# Side-chain chemistry at a nanobody interface with an ImmA/IrrE family peptidase

A surface that mixes leucines with arginines and glutamates poses a chemical problem: a binder must cover the hydrocarbon without stranding charged or polar groups away from water. Such a site, formed from helices and connecting loops, was examined on an ImmA/IrrE family metallo-endopeptidase from Micrococcales, using a 114-residue nanobody as the binder. Every structure, gain, loss and neutral effect described here was estimated by computation rather than measured.

Target sequence, possibly a single domain of the protein: MFDPWLVLRGQPHIRLEWATLEGRVGETNGVDLIRLDTRLLQVERRCVLTHELVHVAAAHRGCQPVTVERGVRRRCSELLIHVQDLRRELRWARSMGELAAELWVTERVLEDRLTHLTQQERNYLATGETAALTA

Starting nanobody: QVQLVESGGGLVQVGGSLRLSCVVSGSIKDPIVIGWYRQAPGKRREMVADIKLFGPKNYAGSVKGRFTISRDNAKKTSYLQMNNVKPEDTGVYYCRLGNSGDYWGQGTQVTVSS

The two are predicted to dock like this:
């Protein structure tokens, strides 16, 4: 399972700060500072930290265009949700909220994952055939 | 606003067949689950079948092999094909969407007579 706290620990140059943020839940300067909103729940912290770590890994400084943000959301969702786990939990889930909870992600992250599935992943989710996941 | 409208209920003889439809309208992306539930008089509402966004299906044991659920995402419609119906299948059948919240239809009556 992906653990953004372990990733953060492995990058000691990055400072984590907690603050009440206006109009957003996380932010970064793309170099050495990540701020998370103090009001976040534990699962939200996991997802928002992952999102900001993707920005740092890409060296994104300042505001990014919508297309770049969509790519960050896609990458974040792929790190947090492995397609095999998605297939396993989808079989039994009765709602978006239940599915997100079982995957230990927010509904926003789950929506991003579903929106950006590759055709190979869609085929795997439908059939269970691992050959559809070839690289 | 999301609305669900069930149709296709009615009177059916034991051993017969009936097809229920649930049409979804309103501003909603493809739901990850569409389900059919039923409630007989004096009983709790129970799951009959559901179908997931990419095709996986679940059935209550009492209907497995007799009922088939399907979905047509282009028409925003789920179908419940009821074959070889039994008296215990009598009840009000409800469509449910599982998304950020629970959305339910008003229900359609199915009555199985001998």
């Amino acid at each position: 399972m992906f653990d953004p706290w372990l990733v953060l620990r492995g990058q000691p140059h990055i400072r984590l700060e907690w603050a009440t943020l206006e109009g957003r839940v996380g932010e970064t300067n793309g170099v050495d500072l990540i701020r998370l909103d103090t009001r976040l729940l534990q699962v939200e912290r996991r997802c928002v930290l992952t999102h900001e770590l993707v920005h740092v890994a890409a060296a994104h400084r300042g505001c990014q265009p919508v297309t770049v943000e969509r790519g960050v959301r896609r990458r974040c969702s792929e790190l947090l949700i492995h397609v095999q786990d998605l297939r396993r939990e989808l079989r039994w889930a009765r709602s978006m909220g239940e599915l997100a909870a079982e995957l230990w992600v927010t509904e926003r992250v789950l929506e991003d994952r579903l929106t950006h599935l590759t055709q190979q992943e869609r085929n795997y989710l439908a059939t269970g055939e691992t050959a559809a996941l070839t690289a | 606003q999301v609305q669900l409208v069930e149709s296709g209920g009615g009177l059916v003889q034991v051993g017969g067949s009936l097809r229920l439809s649930c049409v979804v309208s309103g501003s909603i992306k493809d739901p990850i689950v569409i389900g059919w539930y039923r409630q007989a008089p004096g009983k709790r509402r129970e799951m009959v079948a559901d179908i997931k966004l990419f095709g996986p299906k679940n059935y209550a044991g009492s209907v497995k092999g007799r009922f088939t659920i399907s979905r047509d995402n282009a028409k925003k419609t789920s179908y419940l094909q009821m074959n070889n119906v039994k008296p215990e299948d009598t009840g009000v059948y409800y469509c449910r969407l599982g998304n950020s919240g629970d959305y339910w239809g008003q229900g359609t009556q199915v009555t199985v007579s001998s």

Residues were numbered sequentially along each chain, not by an antibody convention. Each mutant was compared with the template, meaning the best design up to that point.

In the starting model, the nanobody's CDR1 residues I32 and V33 lay against target R94, S95, M96 and L99. In CDR2, F54 rested on a leucine-rich patch, while K52 and N58 bonded to the target backbone. CDR3 made hydrogen bonds through R96, N99 and S100.

## The CDR1 and CDR3 faces

K29T, in CDR1, was disfavored by the calculation. The lysine had made no persistent contact with the target, yet the threonine mutant could not be placed reliably, so the contacts offered no explanation. The starting design remained the template.

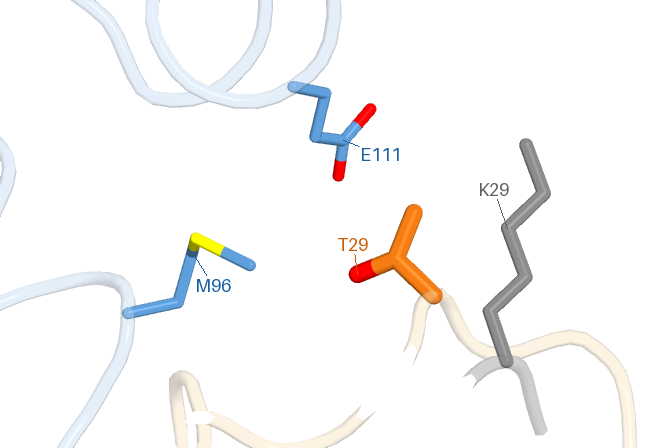
K29T near target M96 and E111, with the old side chain gray, the new one orange and target residues blue. The close-ups each come from a single predicted structure, whose polar contacts are dashed; the text counts only contacts that most of the models share.

The CDR3 pair G98L/S100F was computed to be unfavorable. G98 had only grazed target R94, S95 and M96, and S100 had hydrogen-bonded to target E107. The mutant had no dependable binding mode. Two bulky nonpolar groups may have suited this partly charged surface poorly, but their effects could not be separated.

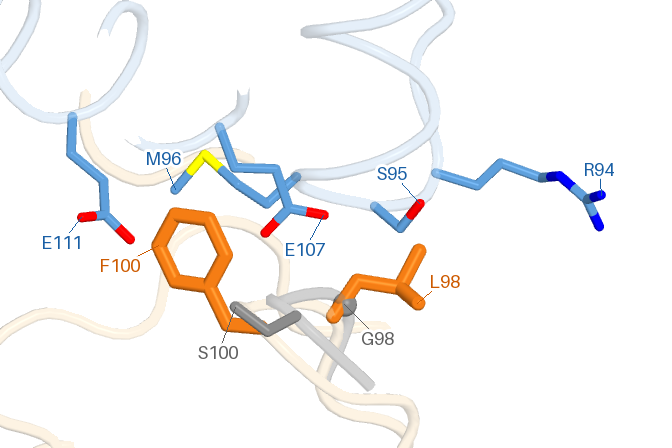
G98L/S100F laid onto the template's pose, with target R94, S95, M96, E107 and E111.

V33I/R96I, spanning CDR1 and CDR3, was inferior by the score. Both original residues had engaged target R94, V33 by packing and R96 by a hydrogen bond to its backbone. An isoleucine side chain cannot donate that bond, although the uncertain placement of the mutant left either swap a possible cause.

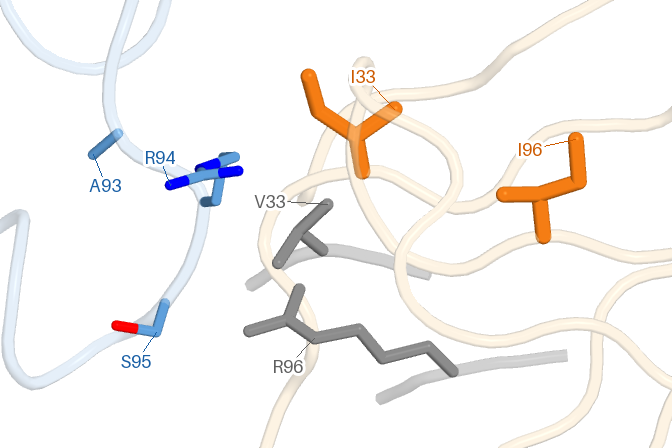
V33I/R96I beside target A93, R94 and S95.

P56L/S100A was expected to hurt. P56, in CDR2, had made only glancing contact with target L125, while S100 had supplied the hydroxyl that bonded to target E107. The swaps removed both that hydroxyl and proline's restraint on the loop. No reliable complex emerged to show which mattered.

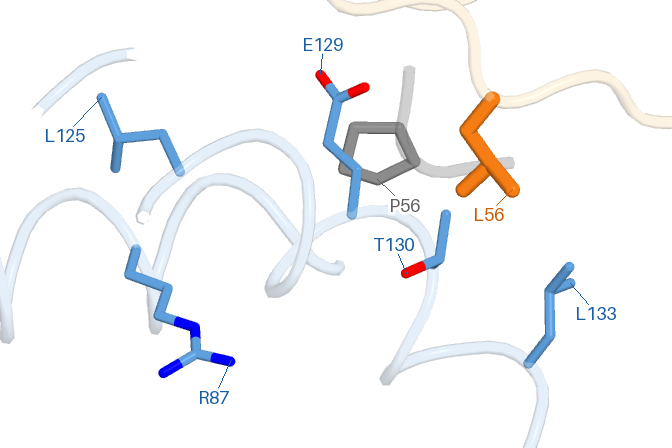
P56L with target R87, L125, E129, T130 and L133.

## CDR2 and the neighboring target backbone

The calculation disfavored K52L/F54W, both in CDR2. K52 had packed against target L90 and hydrogen-bonded to the backbone of L90, R91 and A93. F54 had nestled among target L90, L114, L117, R122 and L125. Leucine lacks the lysine's donor group and tryptophan needs more room than phenylalanine, but with the mutant's position unresolved, neither explanation could be confirmed.

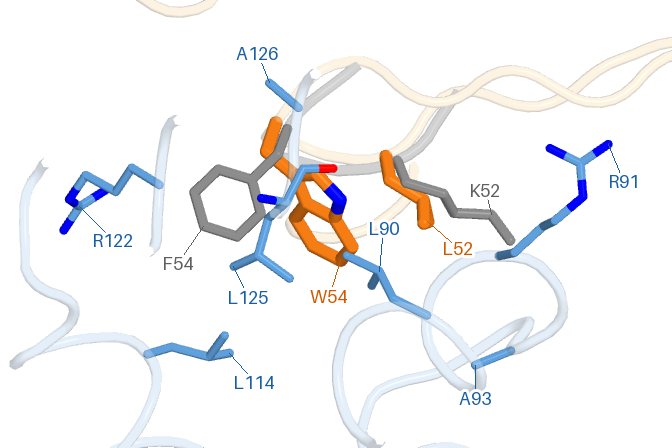
K52L/F54W laid onto the template's pose, with target L90, R91, A93, L114, R122 and L125.

F54L alone was also inferior by the score, and gave no trustworthy pose. Leucine kept the position hydrophobic, so the result suggested that the target's leucine patch needed the reach or flat face of the aromatic ring.

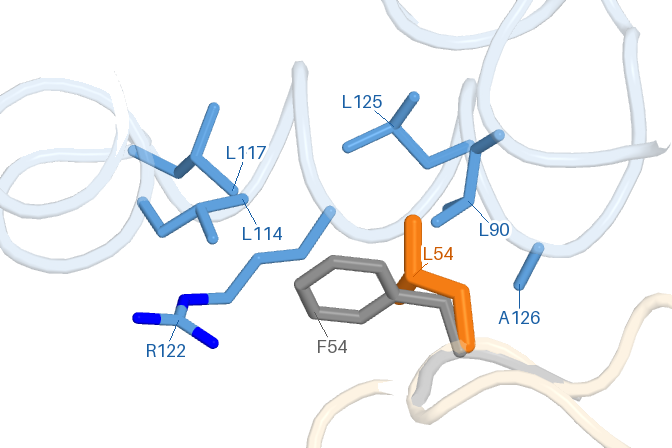
F54L laid onto the template's pose, among target L90, L114, L117, R122, L125 and A126.

R96V, in CDR3, was computed to be unfavorable, again without a settled binding mode. Like isoleucine before it, valine could not replace the arginine's hydrogen bond to the backbone of target R94. This single swap pointed to a role for the long polar side chain in the starting interface.

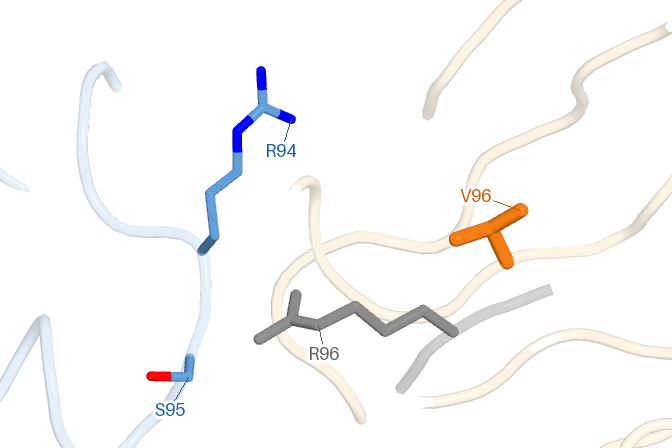
R96V next to target R94 and S95.

N58H was expected to hurt. The asparagine, in CDR2, had hydrogen-bonded to the backbone of target R91. Histidine can also form hydrogen bonds, but its ring may have presented them at the wrong distance or angle. The mutant's placement was too uncertain to check this.

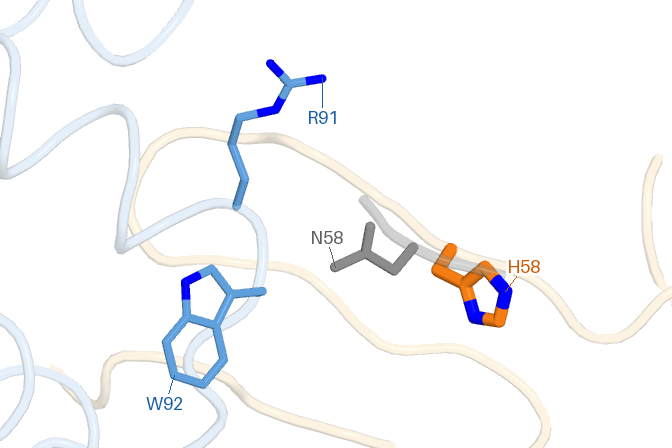
N58H next to target R91 and W92.

## CDR3 along the target loop and helix

G98S was disfavored by the calculation. Glycine had only brushed target R94, S95 and M96, and those faint contacts did not explain why a small added side chain left no reliable pose. None of the swaps so far had been carried forward.

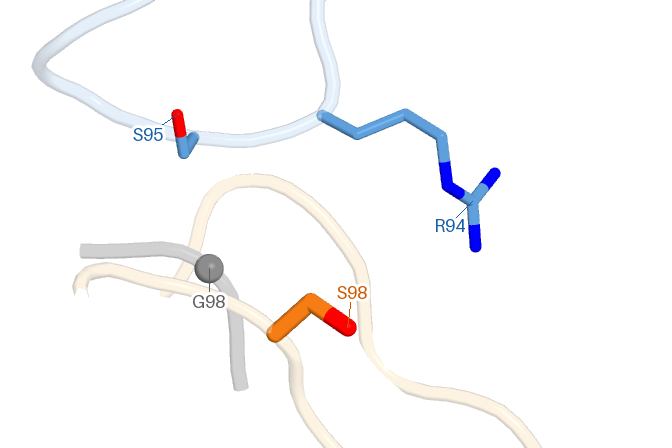
G98S beside target R94 and S95.

S100K was computed to be roughly neutral. The serine's hydrogen bond to target E107 gave way to a salt bridge between the lysine and target E111. One polar interaction with a glutamate apparently stood in for another, and the template kept its serine.

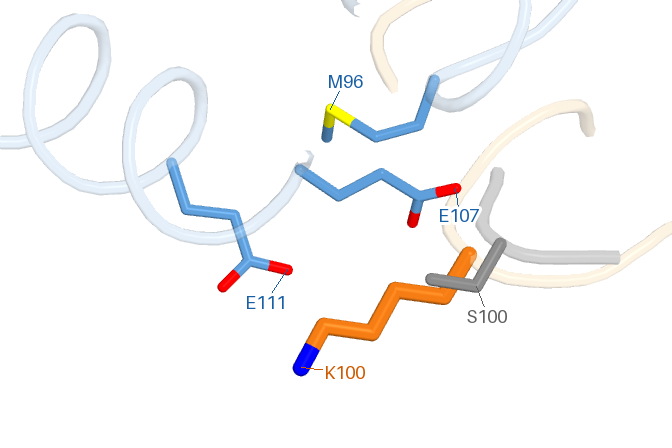
S100K with target M96, E107 and E111.

N99S was superior by the score and became the new template. Both asparagine and serine made a main-chain hydrogen bond with the backbone of target M96, so the local interaction was preserved. The gains appeared elsewhere: binder I32 now packed against target L90, K52 against R91, and F54 against A126. The smaller side chain may have let the nanobody settle more closely.

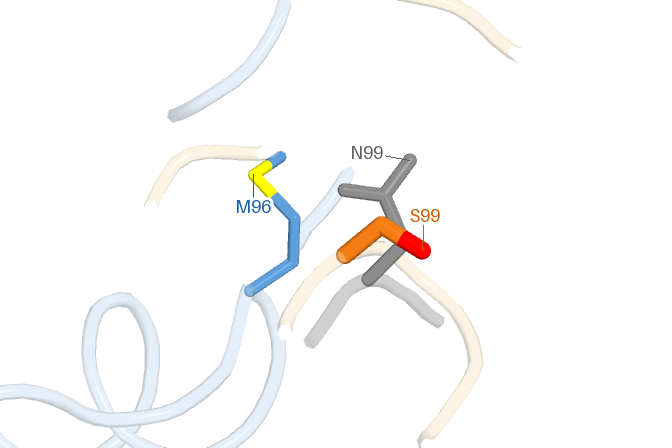
N99S next to target M96.

## CDR1 and CDR2 against the target helices

D30F, in CDR1, was favored by the calculation. The aspartate had no lasting contact with the target, whereas phenylalanine packed against E111, L114 and T115. The ring plausibly covered nonpolar surface while removing a negative charge from the vicinity of a glutamate. The nanobody also shifted: I32 exchanged target L90 and L99 for R94, and K52 stopped packing against R91. F30 joined S99 in the template.

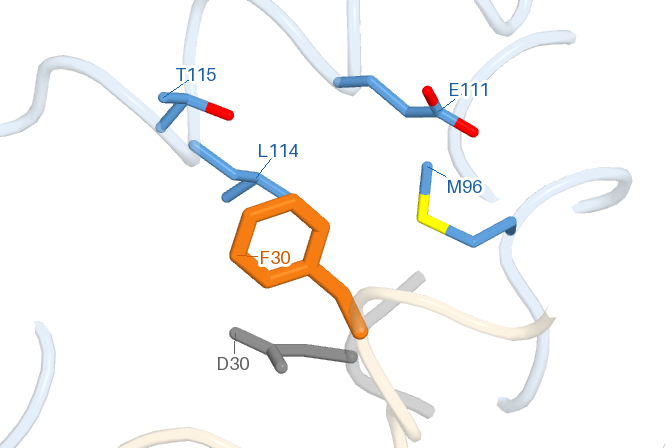
D30F with target M96, E111, L114 and T115, the earlier binder laid onto the mutant's pose.

K29T, applied to this template, was expected to hurt. Here the lysine had a hydrogen bond to target T115, while threonine instead packed against target E111 and hydrogen-bonded to it. The new contacts did not compensate, perhaps because lysine's reach and charge better suited this acidic neighborhood. K29 was retained.

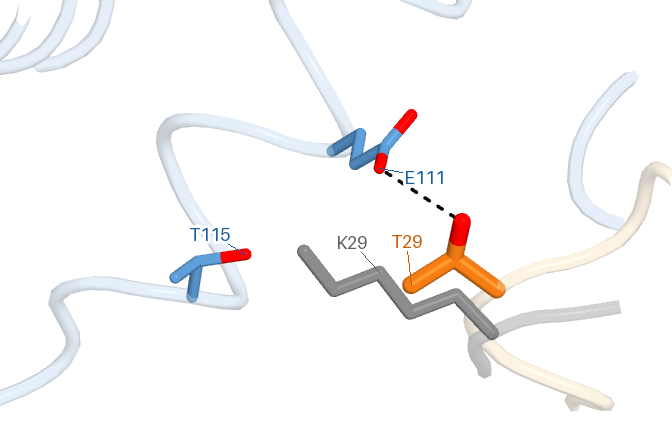
K29T beside target E111 and T115.

F54L was computed to be strongly unfavorable on this template. Phenylalanine had packed against target L90, L114, L117, L125 and A126, but leucine kept only L125. This supported the earlier inference that the smaller aliphatic side chain could not span the patch, and F54 stayed.

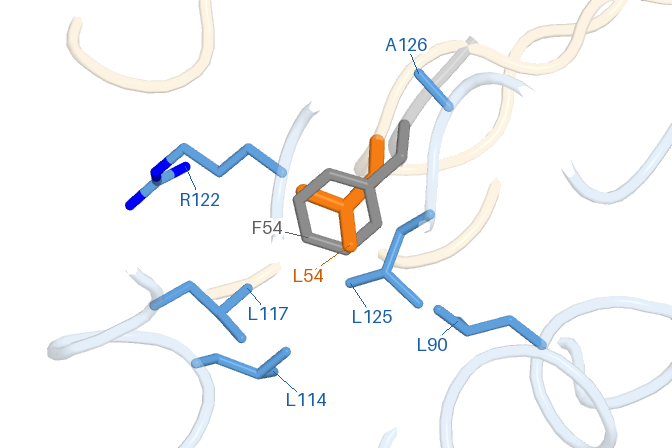
F54L among target L90, L114, L117, R122, L125 and A126.

K52T was inferior by the score and was not kept. The lysine's hydrogen bonds to the backbone of target L90 and R91 disappeared, and threonine made only marginal contact with L90. Binder F54 also lost its packing against L90. Lysine's long, amine-tipped chain therefore seemed both to reach the backbone and to help seat the neighboring ring.

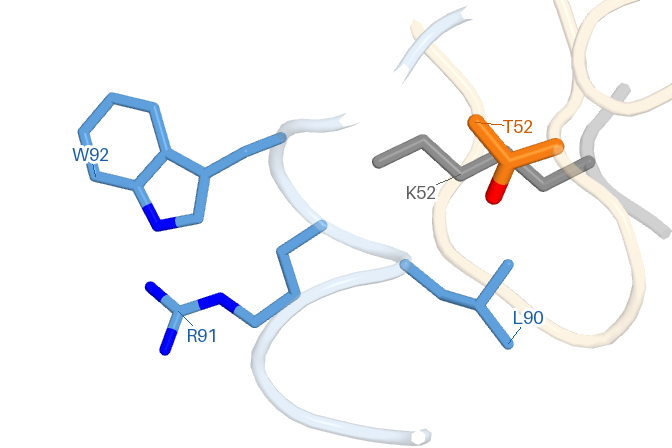
K52T with target L90, R91 and W92.

## Charged and nonpolar flanks of the site

P56G/G98E was strongly favored by the calculation, and both swaps entered the template. In CDR2, P56 had merely skimmed target A126, whereas G56 formed a backbone hydrogen bond to target E129. Unlike proline, glycine has an amide hydrogen to donate, and it allows a loop more freedom. Binder F54 gained a backbone hydrogen bond to E129 too, and both F54 and K52 packed against it, although K52 lost its bond to the backbone of L90.

In CDR3, G98 had hardly reached target R94, while E98 packed along it and formed a salt bridge. The earlier loss with serine thus did not mean that this position excluded side chains, and glutamate's length and charge may have made the difference. Because the swaps came together, neither could be credited alone.

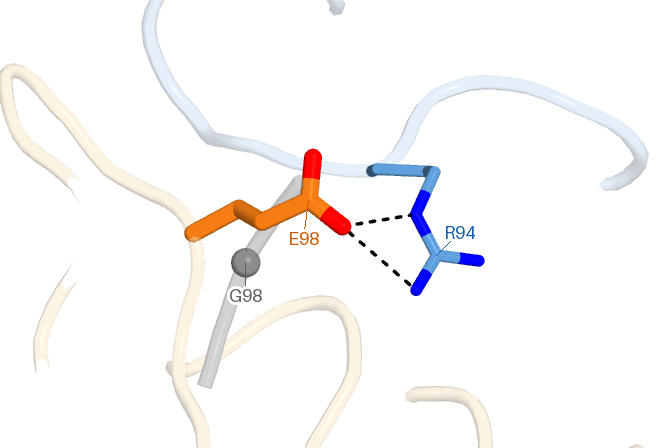
G98E next to target R94.

The reversion F30D was expected to hurt greatly. The ring's packing against target E111, L114 and T115 vanished, leaving an aspartate that only brushed target M96. Binder K29 gained packing against E111, and a like-charge approach between binder R96 and target R94 disappeared, but these changes did not make up the loss. F30 was retained.

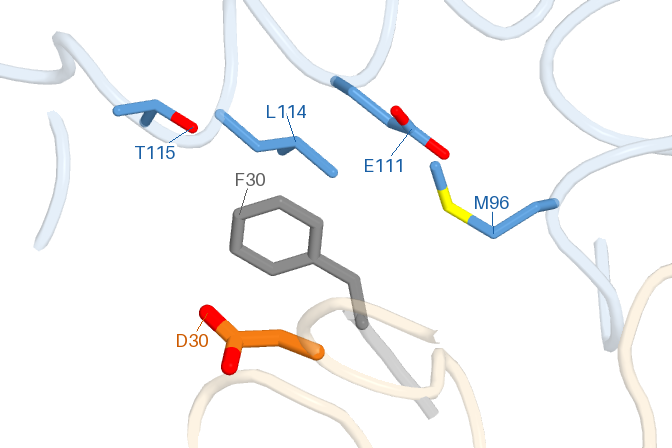
F30D with target M96, E111, L114 and T115.

## The interface as a whole

The best design carried D30F/P56G/G98E/N99S. It was far superior to the starting nanobody by the score, and its interface was predicted with confidence.

Final nanobody: QVQLVESGGGLVQVGGSLRLSCVVSGSIKFPIVIGWYRQAPGKRREMVADIKLFGGKNYAGSVKGRFTISRDNAKKTSYLQMNNVKPEDTGVYYCRLESSGDYWGQGTQVTVSS

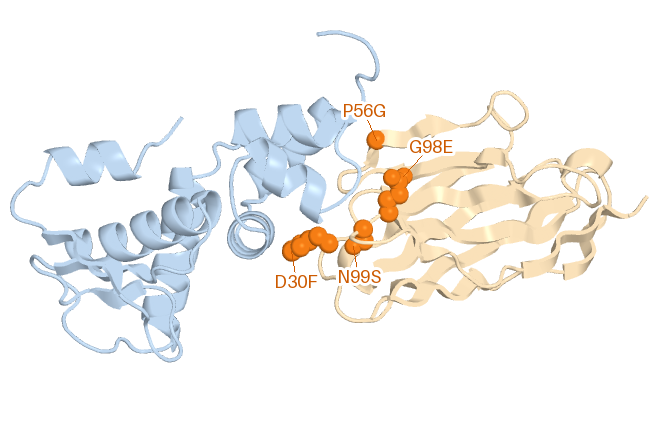
The final complex, with the target pale blue, the binder pale orange and side chains that differ from the start as orange spheres.

The predictions favored aromatic side chains at two binder positions. F54 covered target L90, L114, L117, L125 and A126, while F30 covered E111, L114 and T115, with binder L53 also packing against L114. Leucine at 54 and aspartate at 30 carried the largest computed penalties.

Polar contacts flanked these rings. Target R94 was met by salt bridges from binder D50 and E98 and by packing from I32 and V33. Target E129 was met by the backbone of binder F54, G55 and G56, and K52 reached the backbone of target R91. The calculations thus favored acidic side chains facing R94, a long donor at 52 and a small serine at 99, with glycine at 56 supported only in combination with E98. Position 100 tolerated either serine or lysine.

The predictions argued against threonine at 29 or 52 and, in the starting design, against histidine at 58, serine at 98 and valine at 96. Binder R96 ended close to the like-charged target R94, but was not varied in that setting. Added hydrophobicity was no general remedy: the calculations favored it where a ring could lie on the target's helices, with polar partners kept for the charges and exposed backbone around them.